Client: The target is the bromodomain of Arabidopsis thaliana transcription factor GTE4: GAGTKVFKNCSALLERLMKHKHGWVFNAPVDVKGLGLLDYYTIIEHPMDLGTIKSALMKNLYKSPREFAEDVRLTFHNAMTYNPEGQDVHLMAVTLLQIFEERWAVI

The starting nanobody, numbered sequentially like the target, is: QLQLVESGGGLVQAGGSMRLSCAASGFALIFSMGWHRQAPGKQRELVAKIGARSTEYDDSVKGRFTISRDNTKNTVYLQMNSLKVEDTAVYYCAATYWSEGGRGEYWGQGTQVTVSS

Computed backbone of the complex, before any changes:
Amino acid sequence: GAGTKVFKNCSALLERLMKHKHGWVFNAPVDVKGLGLLDYYTIIEHPMDLGTIKSALMKNLYKSPREFAEDVRLTFHNAMTYNPEGQDVHLMAVTLLQIFEERWAVI
Amino acid sequence: QLQLVESGGGLVQAGGSMRLSCAASGFALIFSMGWHRQAPGKQRELVAKIGARSTEYDDSVKGRFTISRDNTKNTVYLQMNSLKVEDTAVYYCAATYWSEGGRGEYWGQGTQVTVSS
Repeated sequence: GAGTKVFKNCSALLERLMKHKHGWVFNAPVDVKGLGLLDYYTIIEHPMDLGTIKSALMKNLYKSPREFAEDVRLTFHNAMTYNPEGQDVHLMAVTLLQIFEERWAVI
Repeated sequence: QLQLVESGGGLVQAGGSMRLSCAASGFALIFSMGWHRQAPGKQRELVAKIGARSTEYDDSVKGRFTISRDNTKNTVYLQMNSLKVEDTAVYYCAATYWSEGGRGEYWGQGTQVTVSS
């Protein structure tokens, strides 16, 4: 059914990412204006964040687990794209993406 | 404890060069760092700011000043070339930081730059 074991596992993995010590960086949409990110939308075409993903899971908006995984990957890839290697946010995104992929592989 | 420690200021002849440094410690995440200056009788104004992908300069310093960042030392630099008497000011390091409780700004104590003719 819609509440299958796979989607329960998606929710649990998402919660783990959101509660990680670096999760707070990614738990809400990037505050472009408040953070002074003048070129964010010229670089990042499709913004995404873990909070938006959580809302989508709760509203049953994902047709498949693959769509969920794509949004998680988009969240962290956007951060790696906008923030060059060596920047704190880039490294945080790499860390969380690695956790996601390791756990996703056994789901 | 959050700290921003500026160094490198002093007296320099017009046309000369100077490099300011600002070392940050105690911050969870620094999103951008920059330099502001305040000349006698004037308001504090942005000089230069460096974020993850971009730098920003006041028009009066473009081409003469360069901001850079060394993430391994958590330090930002302001290289000031072709200095003018009008550049005389107290220069303040500022960091826009992000924490779980929100974002904030933190300011250093300032360092005097005096450009003599």

Consultant: All structures and outcomes here come from computation, not from experiment.

Client: Would you expect p.Trp98Leu with p.Arg103Gln, both in CDR3, to help this binder engage the target?

Consultant: Yes, they are predicted to help, and this mutant becomes the template for further edits. The starting nanobody has no reliable placement on the target. Now Leu98 rests against target Trp24, while Gln103 hydrogen-bonds to target Asp31 and lies against Gly34 and Leu35. Leucine plausibly suits the aromatic surface and an amide suits the carboxylate, but neither edit can be credited alone.

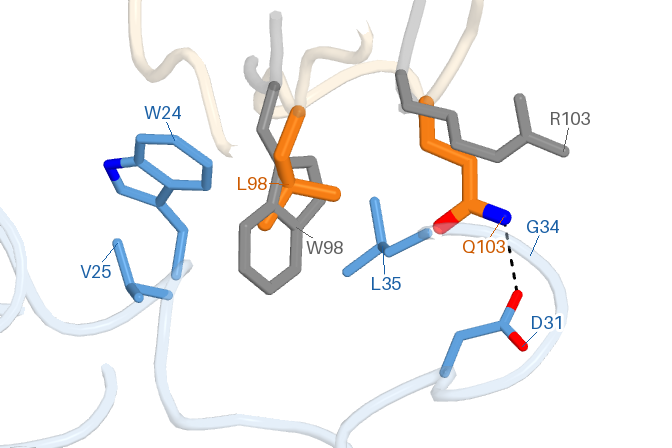
Edits p.Trp98Leu and p.Arg103Gln, with old side chains gray, new ones orange, and target Trp24, Val25, Asp31, Gly34 and Leu35 blue. These views use one predicted model apiece and draw its polar contacts as dashes; the text goes by what most predictions agree on, which may be fewer bonds.

Client: Would swapping the template for the p.Ser32Ile mutant improve our hit?

Consultant: Yes, a predicted improvement, and the edit is carried forward. In CDR1, Ser32 makes no consistent contact, whereas Ile32 reaches Gly36 and Leu37 in a target loop. The larger, nonpolar side chain probably covers surface that serine leaves exposed.

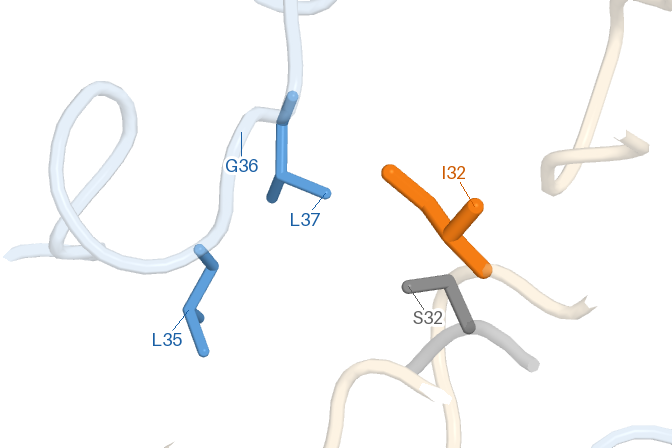
Edit p.Ser32Ile beside target Leu35, Gly36 and Leu37.

Client: In which direction do p.Glu56Ile, p.Glu100Pro and p.Gln103Ser push binding?

Consultant: Downward, in the prediction, so the template stays. In CDR2, Glu56 has no stable partner, and Ile56 only grazes target Leu38. In CDR3, Pro100 meets target Trp24 as glutamate does. Ser103 still touches target Leu35 but loses the hydrogen bond to Asp31. Serine may be too short to reach it, though the other edits could contribute.

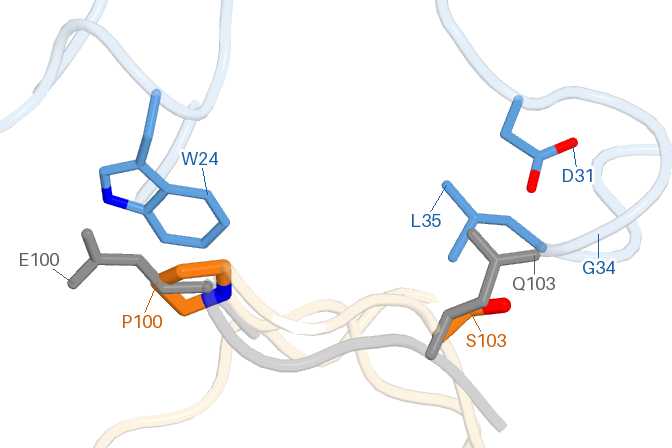
Edits p.Gln103Ser and p.Glu100Pro with target Trp24, Asp31, Gly34 and Leu35.

Client: Is p.Leu29Thr with p.Gln103His neutral as far as binding goes?

Consultant: Yes, about neutral as modelled, and the template is unchanged. Leu29 in CDR1 contacts target Trp24, Val25, Val89 and Met92, of which the smaller threonine keeps only Val89. His103 preserves the hydrogen bond to target Asp31 and adds one to the Gly34 backbone. A gain there may offset the lost hydrophobic packing.

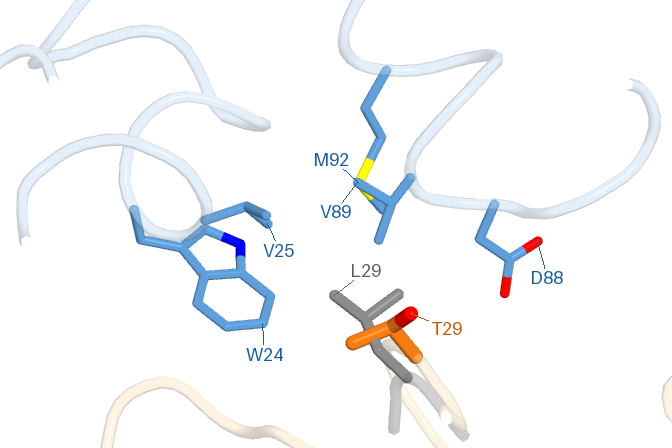
Edit p.Leu29Thr among target Trp24, Val25, Val89 and Met92.

Client: Would you expect p.Ile32Ser with p.Gln103Arg to help engagement?

Consultant: No, they are expected to hinder it, so neither is kept. Ser32 gives up isoleucine's contacts with target Gly36 and Leu37. Arg103 hydrogen-bonds to the backbone of target Gly34 instead of to Asp31, so a positive charge near that aspartate does not guarantee a salt bridge. Either reversion could be responsible.

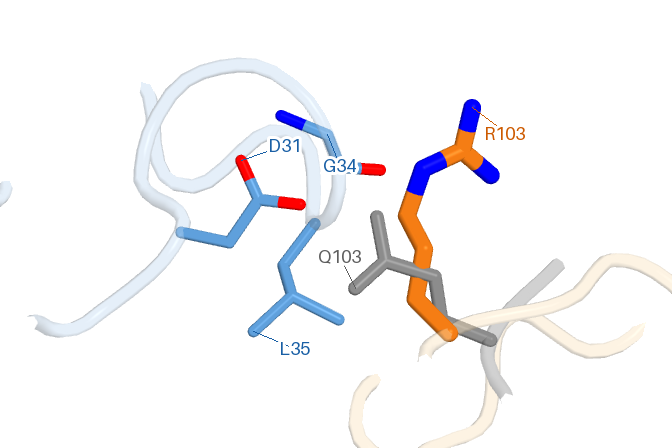
Edit p.Gln103Arg near target Asp31, Gly34 and Leu35.

Client: Would a mutant carrying p.Leu29Tyr and p.Ser99Trp improve on the template?

Consultant: No, it is a large predicted setback and is dropped. In the template, Leu29 sits in the target's hydrophobic patch around Trp24 and Val89, and Ser99 in CDR3 just brushes Trp24. The mutant cannot be placed with confidence. The bulky rings may crowd that region, but there are no dependable new contacts to show it.

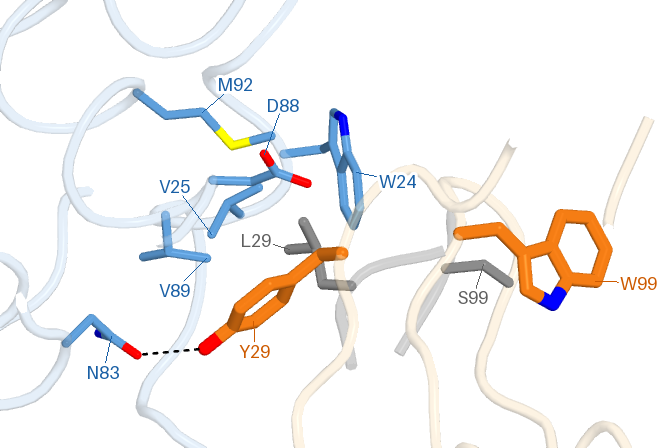
Edits p.Leu29Tyr and p.Ser99Trp with target Trp24, Val25, Val89 and Met92.

Client: Which way do p.Ile32Ser, p.Glu56Ile and p.Gln103Pro move binding?

Consultant: Downward, as computed, so we keep the template. Ser32 trades target Gly36 and Leu37 for a faint touch on Leu35, and Ile56 again only skims target Leu38. Pro103 lies against target Asp31, Gly34 and Leu35 but cannot donate glutamine's hydrogen bond. That fits a useful role for the bond without isolating it.

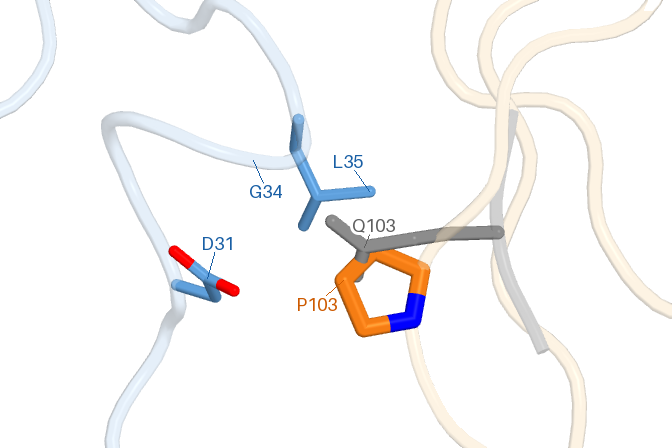
Edit p.Gln103Pro beside target Asp31, Gly34 and Leu35.

Client: Is p.Ser99Glu a neutral change?

Consultant: Yes, it is predicted to be roughly neutral, and it is not adopted. Serine and glutamate both make only marginal contact with target Trp24. Position 99 seems peripheral enough to accept a charge, and the contacts gained and lost elsewhere bring no clear net change.

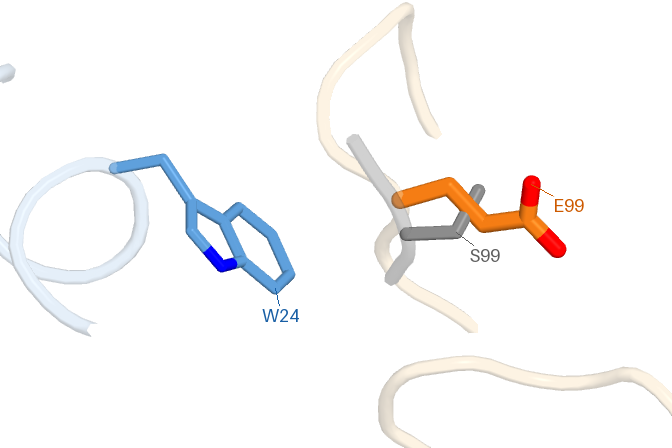
Edit p.Ser99Glu next to target Trp24.

Client: Should p.Arg53Lys, p.Thr96Val and p.Gln103Lys help the binder engage?

Consultant: No, they probably hinder it, though the prediction is uncertain, and the template stands. Arg53 in CDR2 hydrogen-bonds to the backbone of target Thr81 and Tyr82 and touches Ile43 and Pro84. Lysine retains only Ile43. Val96 in CDR3 meets target Leu35 as threonine does, and Lys103 forms a salt bridge with target Asp31. Arginine's branched head can donate hydrogen bonds in a geometry lysine cannot copy, and losing them may outweigh the new charge pair.

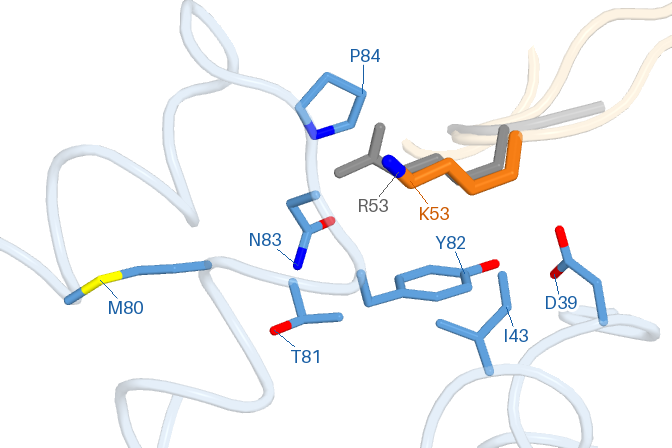
Edit p.Arg53Lys with target Ile43, Thr81, Tyr82 and Pro84.

Client: Would switching to the mutant with p.Phe31Val, p.Ile32Ser and p.Glu100Pro improve our hit?

Consultant: Yes, a computed improvement, and all three edits enter the template. In CDR1, Phe31 contacts target Leu35, Leu37 and Val89, while Val31 keeps only Leu35, and Ser32 lets go of the target loop. Pro100 stays against target Trp24. Elsewhere, binder Ala28 gains target Trp24 and binder Arg53 gains target Tyr82.

The contacts don't readily explain this, since the edited residues touch less than before. A smaller residue 31 might let the binder settle differently, or proline might stiffen CDR3. Isoleucine at 32 helps alongside Phe31, but this combination manages without it.

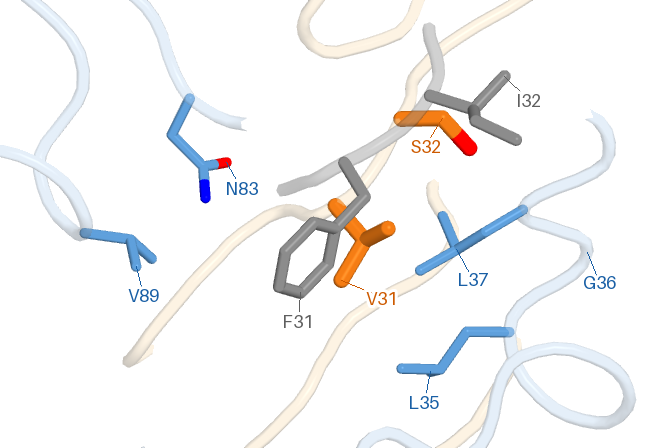
Edits p.Phe31Val and p.Ile32Ser with target Leu35, Gly36, Leu37 and Val89.

Client: In which direction do p.Lys49Ser and p.Ala52His, both in CDR2, push binding?

Consultant: Sharply downward in the model, so both are discarded. Lys49 hardly reaches target Gly36, and Ser49 has no lasting contact. Ala52 fits against target Tyr82 and Asn83, whereas His52 instead hydrogen-bonds to Gln87. Neighbouring Arg53 gains a salt bridge with target Asp39 but leaves Pro84, and binder Val31 loses target Leu35. Histidine may be too large for alanine's place, shifting the interface at a cost that new polar contacts do not repay.

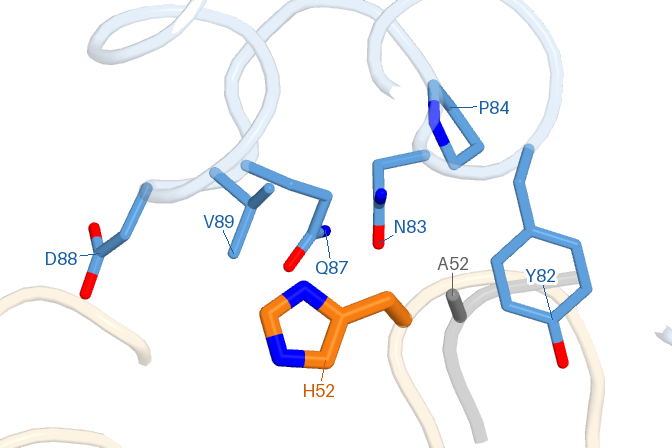
Edit p.Ala52His near target Tyr82, Asn83, Pro84 and Gln87.

Client: Is p.Val31Phe with p.Ser99Thr neutral for binding?

Consultant: No, it is predicted to be strongly detrimental, and the template holds. Thr99, like serine, only grazes target Trp24. Phe31 adds target Leu37 and Val89 to valine's Leu35, but binder Ala28 loses target Trp24, and binder Arg53 loses its packing against target Tyr82 and Pro84. Phenylalanine is the likelier cause, perhaps by displacing its neighbours, although threonine is not ruled out.

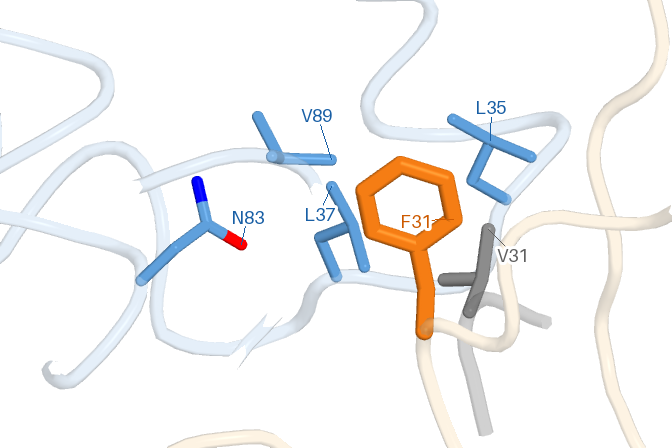
Edit p.Val31Phe among target Leu35, Leu37, Asn83 and Val89.

Client: Would you expect p.Arg53Ser with p.Pro100Tyr to help engagement?

Consultant: No, they are expected to hinder it severely, and neither goes forward. In the template, Arg53 hydrogen-bonds to the backbone of target Thr81 and lies along Tyr82 and Pro84, while Pro100 meets target Trp24. The mutant has no trustworthy binding arrangement. Serine lacks arginine's reach and tyrosine replaces a compact, rigid residue, so two parts of the interface may be disturbed at once.

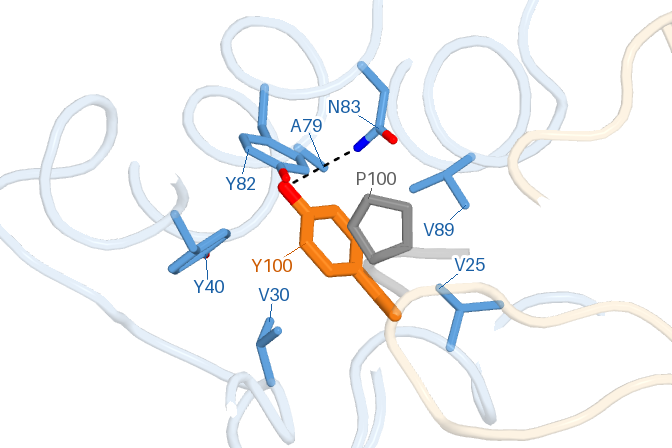
Edit p.Pro100Tyr, with the old binder laid onto the new pose, near target Val25, Val30, Tyr40 and Tyr82.

Client: Would replacing the template with the p.Leu98Asn mutant be an improvement?

Consultant: No, a major setback is predicted, so leucine stays. Leu98 rests on target Trp24, and with asparagine the binder no longer finds a convincing position. The two side chains are similar in size but very different in polarity, so this single edit suggests that the contact needs a hydrophobic residue.

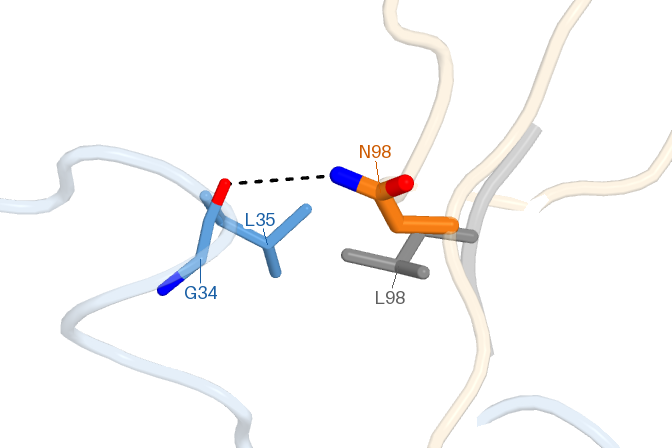
Edit p.Leu98Asn with target Gly34 and Leu35.

Client: Which way does p.Tyr97Val push binding?

Consultant: Steeply downward, by the prediction, and tyrosine is retained. Tyr97 in CDR3 only brushes target Leu35, and valine makes no consistent contact, so direct contacts explain little. However, binder Val31 and Thr96 both lose target Leu35, and binder Ala28 loses target Trp24. The tyrosine may support the loop shapes that position those residues.

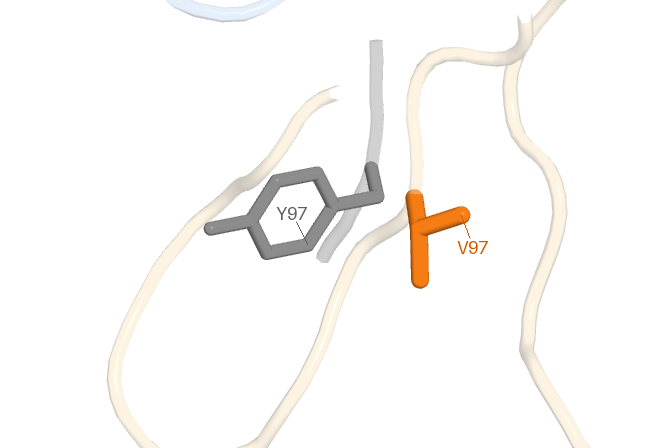
Edit p.Tyr97Val, with no target residue close enough to be drawn.

Client: Is p.Ala28Ser with p.Leu98Trp a neutral change?

Consultant: No, it is modelled as detrimental, and the template remains. Ser28 in CDR1 touches target Trp24 as alanine does. Trp98 keeps target Trp24 and adds Val25 and Leu35, but binder Ala52, Arg53 and Thr96 lose target Tyr82, Pro84 and Leu35, respectively. The larger ring may gain local contact at the expense of the overall fit, though serine's polarity could also matter.

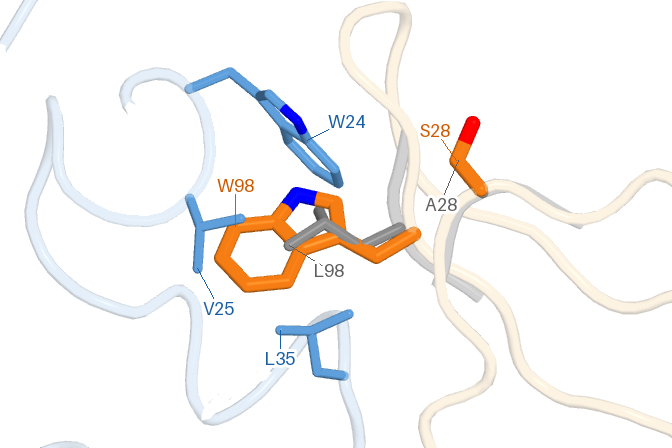
Edits p.Leu98Trp and p.Ala28Ser with target Trp24, Val25 and Leu35.

Client: Which design comes out best overall?

Consultant: The current template, which differs from the start by p.Phe31Val, p.Trp98Leu, p.Glu100Pro and p.Arg103Gln, with position 32 back at serine. It is predicted to be far better than the start, with moderate confidence in its interface. Its sequence is: QLQLVESGGGLVQAGGSMRLSCAASGFALIVSMGWHRQAPGKQRELVAKIGARSTEYDDSVKGRFTISRDNTKNTVYLQMNSLKVEDTAVYYCAATYLSPGGQGEYWGQGTQVTVSS

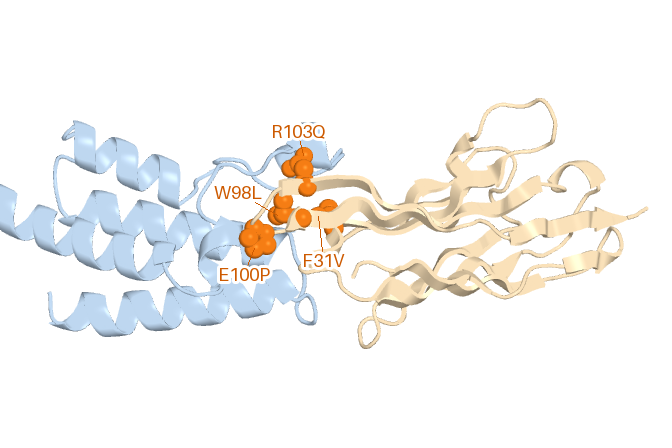
The whole final complex, with the target pale blue, the binder pale orange and side chains that differ from the start as orange spheres.

Client: What does this target want from a binder?

Consultant: The predictions favor modestly sized nonpolar side chains around target Trp24: Ala28, Leu29, Leu98 and Pro100, with the clearest evidence for Leu98. Binder Val31 and Thr96 cover target Leu35, and Tyr97 appears to provide structural support. At binder position 103, they favor a hydrogen-bond donor that reaches target Asp31, such as glutamine or possibly histidine. In CDR2, they favor a small residue at 52 against target Tyr82 and Asn83, and arginine at 53 to reach the backbone of target Thr81. Binder position 99 tolerates glutamate, and the value of isoleucine at 32 may depend on its neighbours.

They argue against making 98 polar or shrinking Tyr97. Less directly, because those edits come in combinations, they argue against replacing Arg53 or putting bulky rings at 29, 31, 52, 98 or 100. Above all, they disfavor extra contact at one position when it unseats the rest of the interface.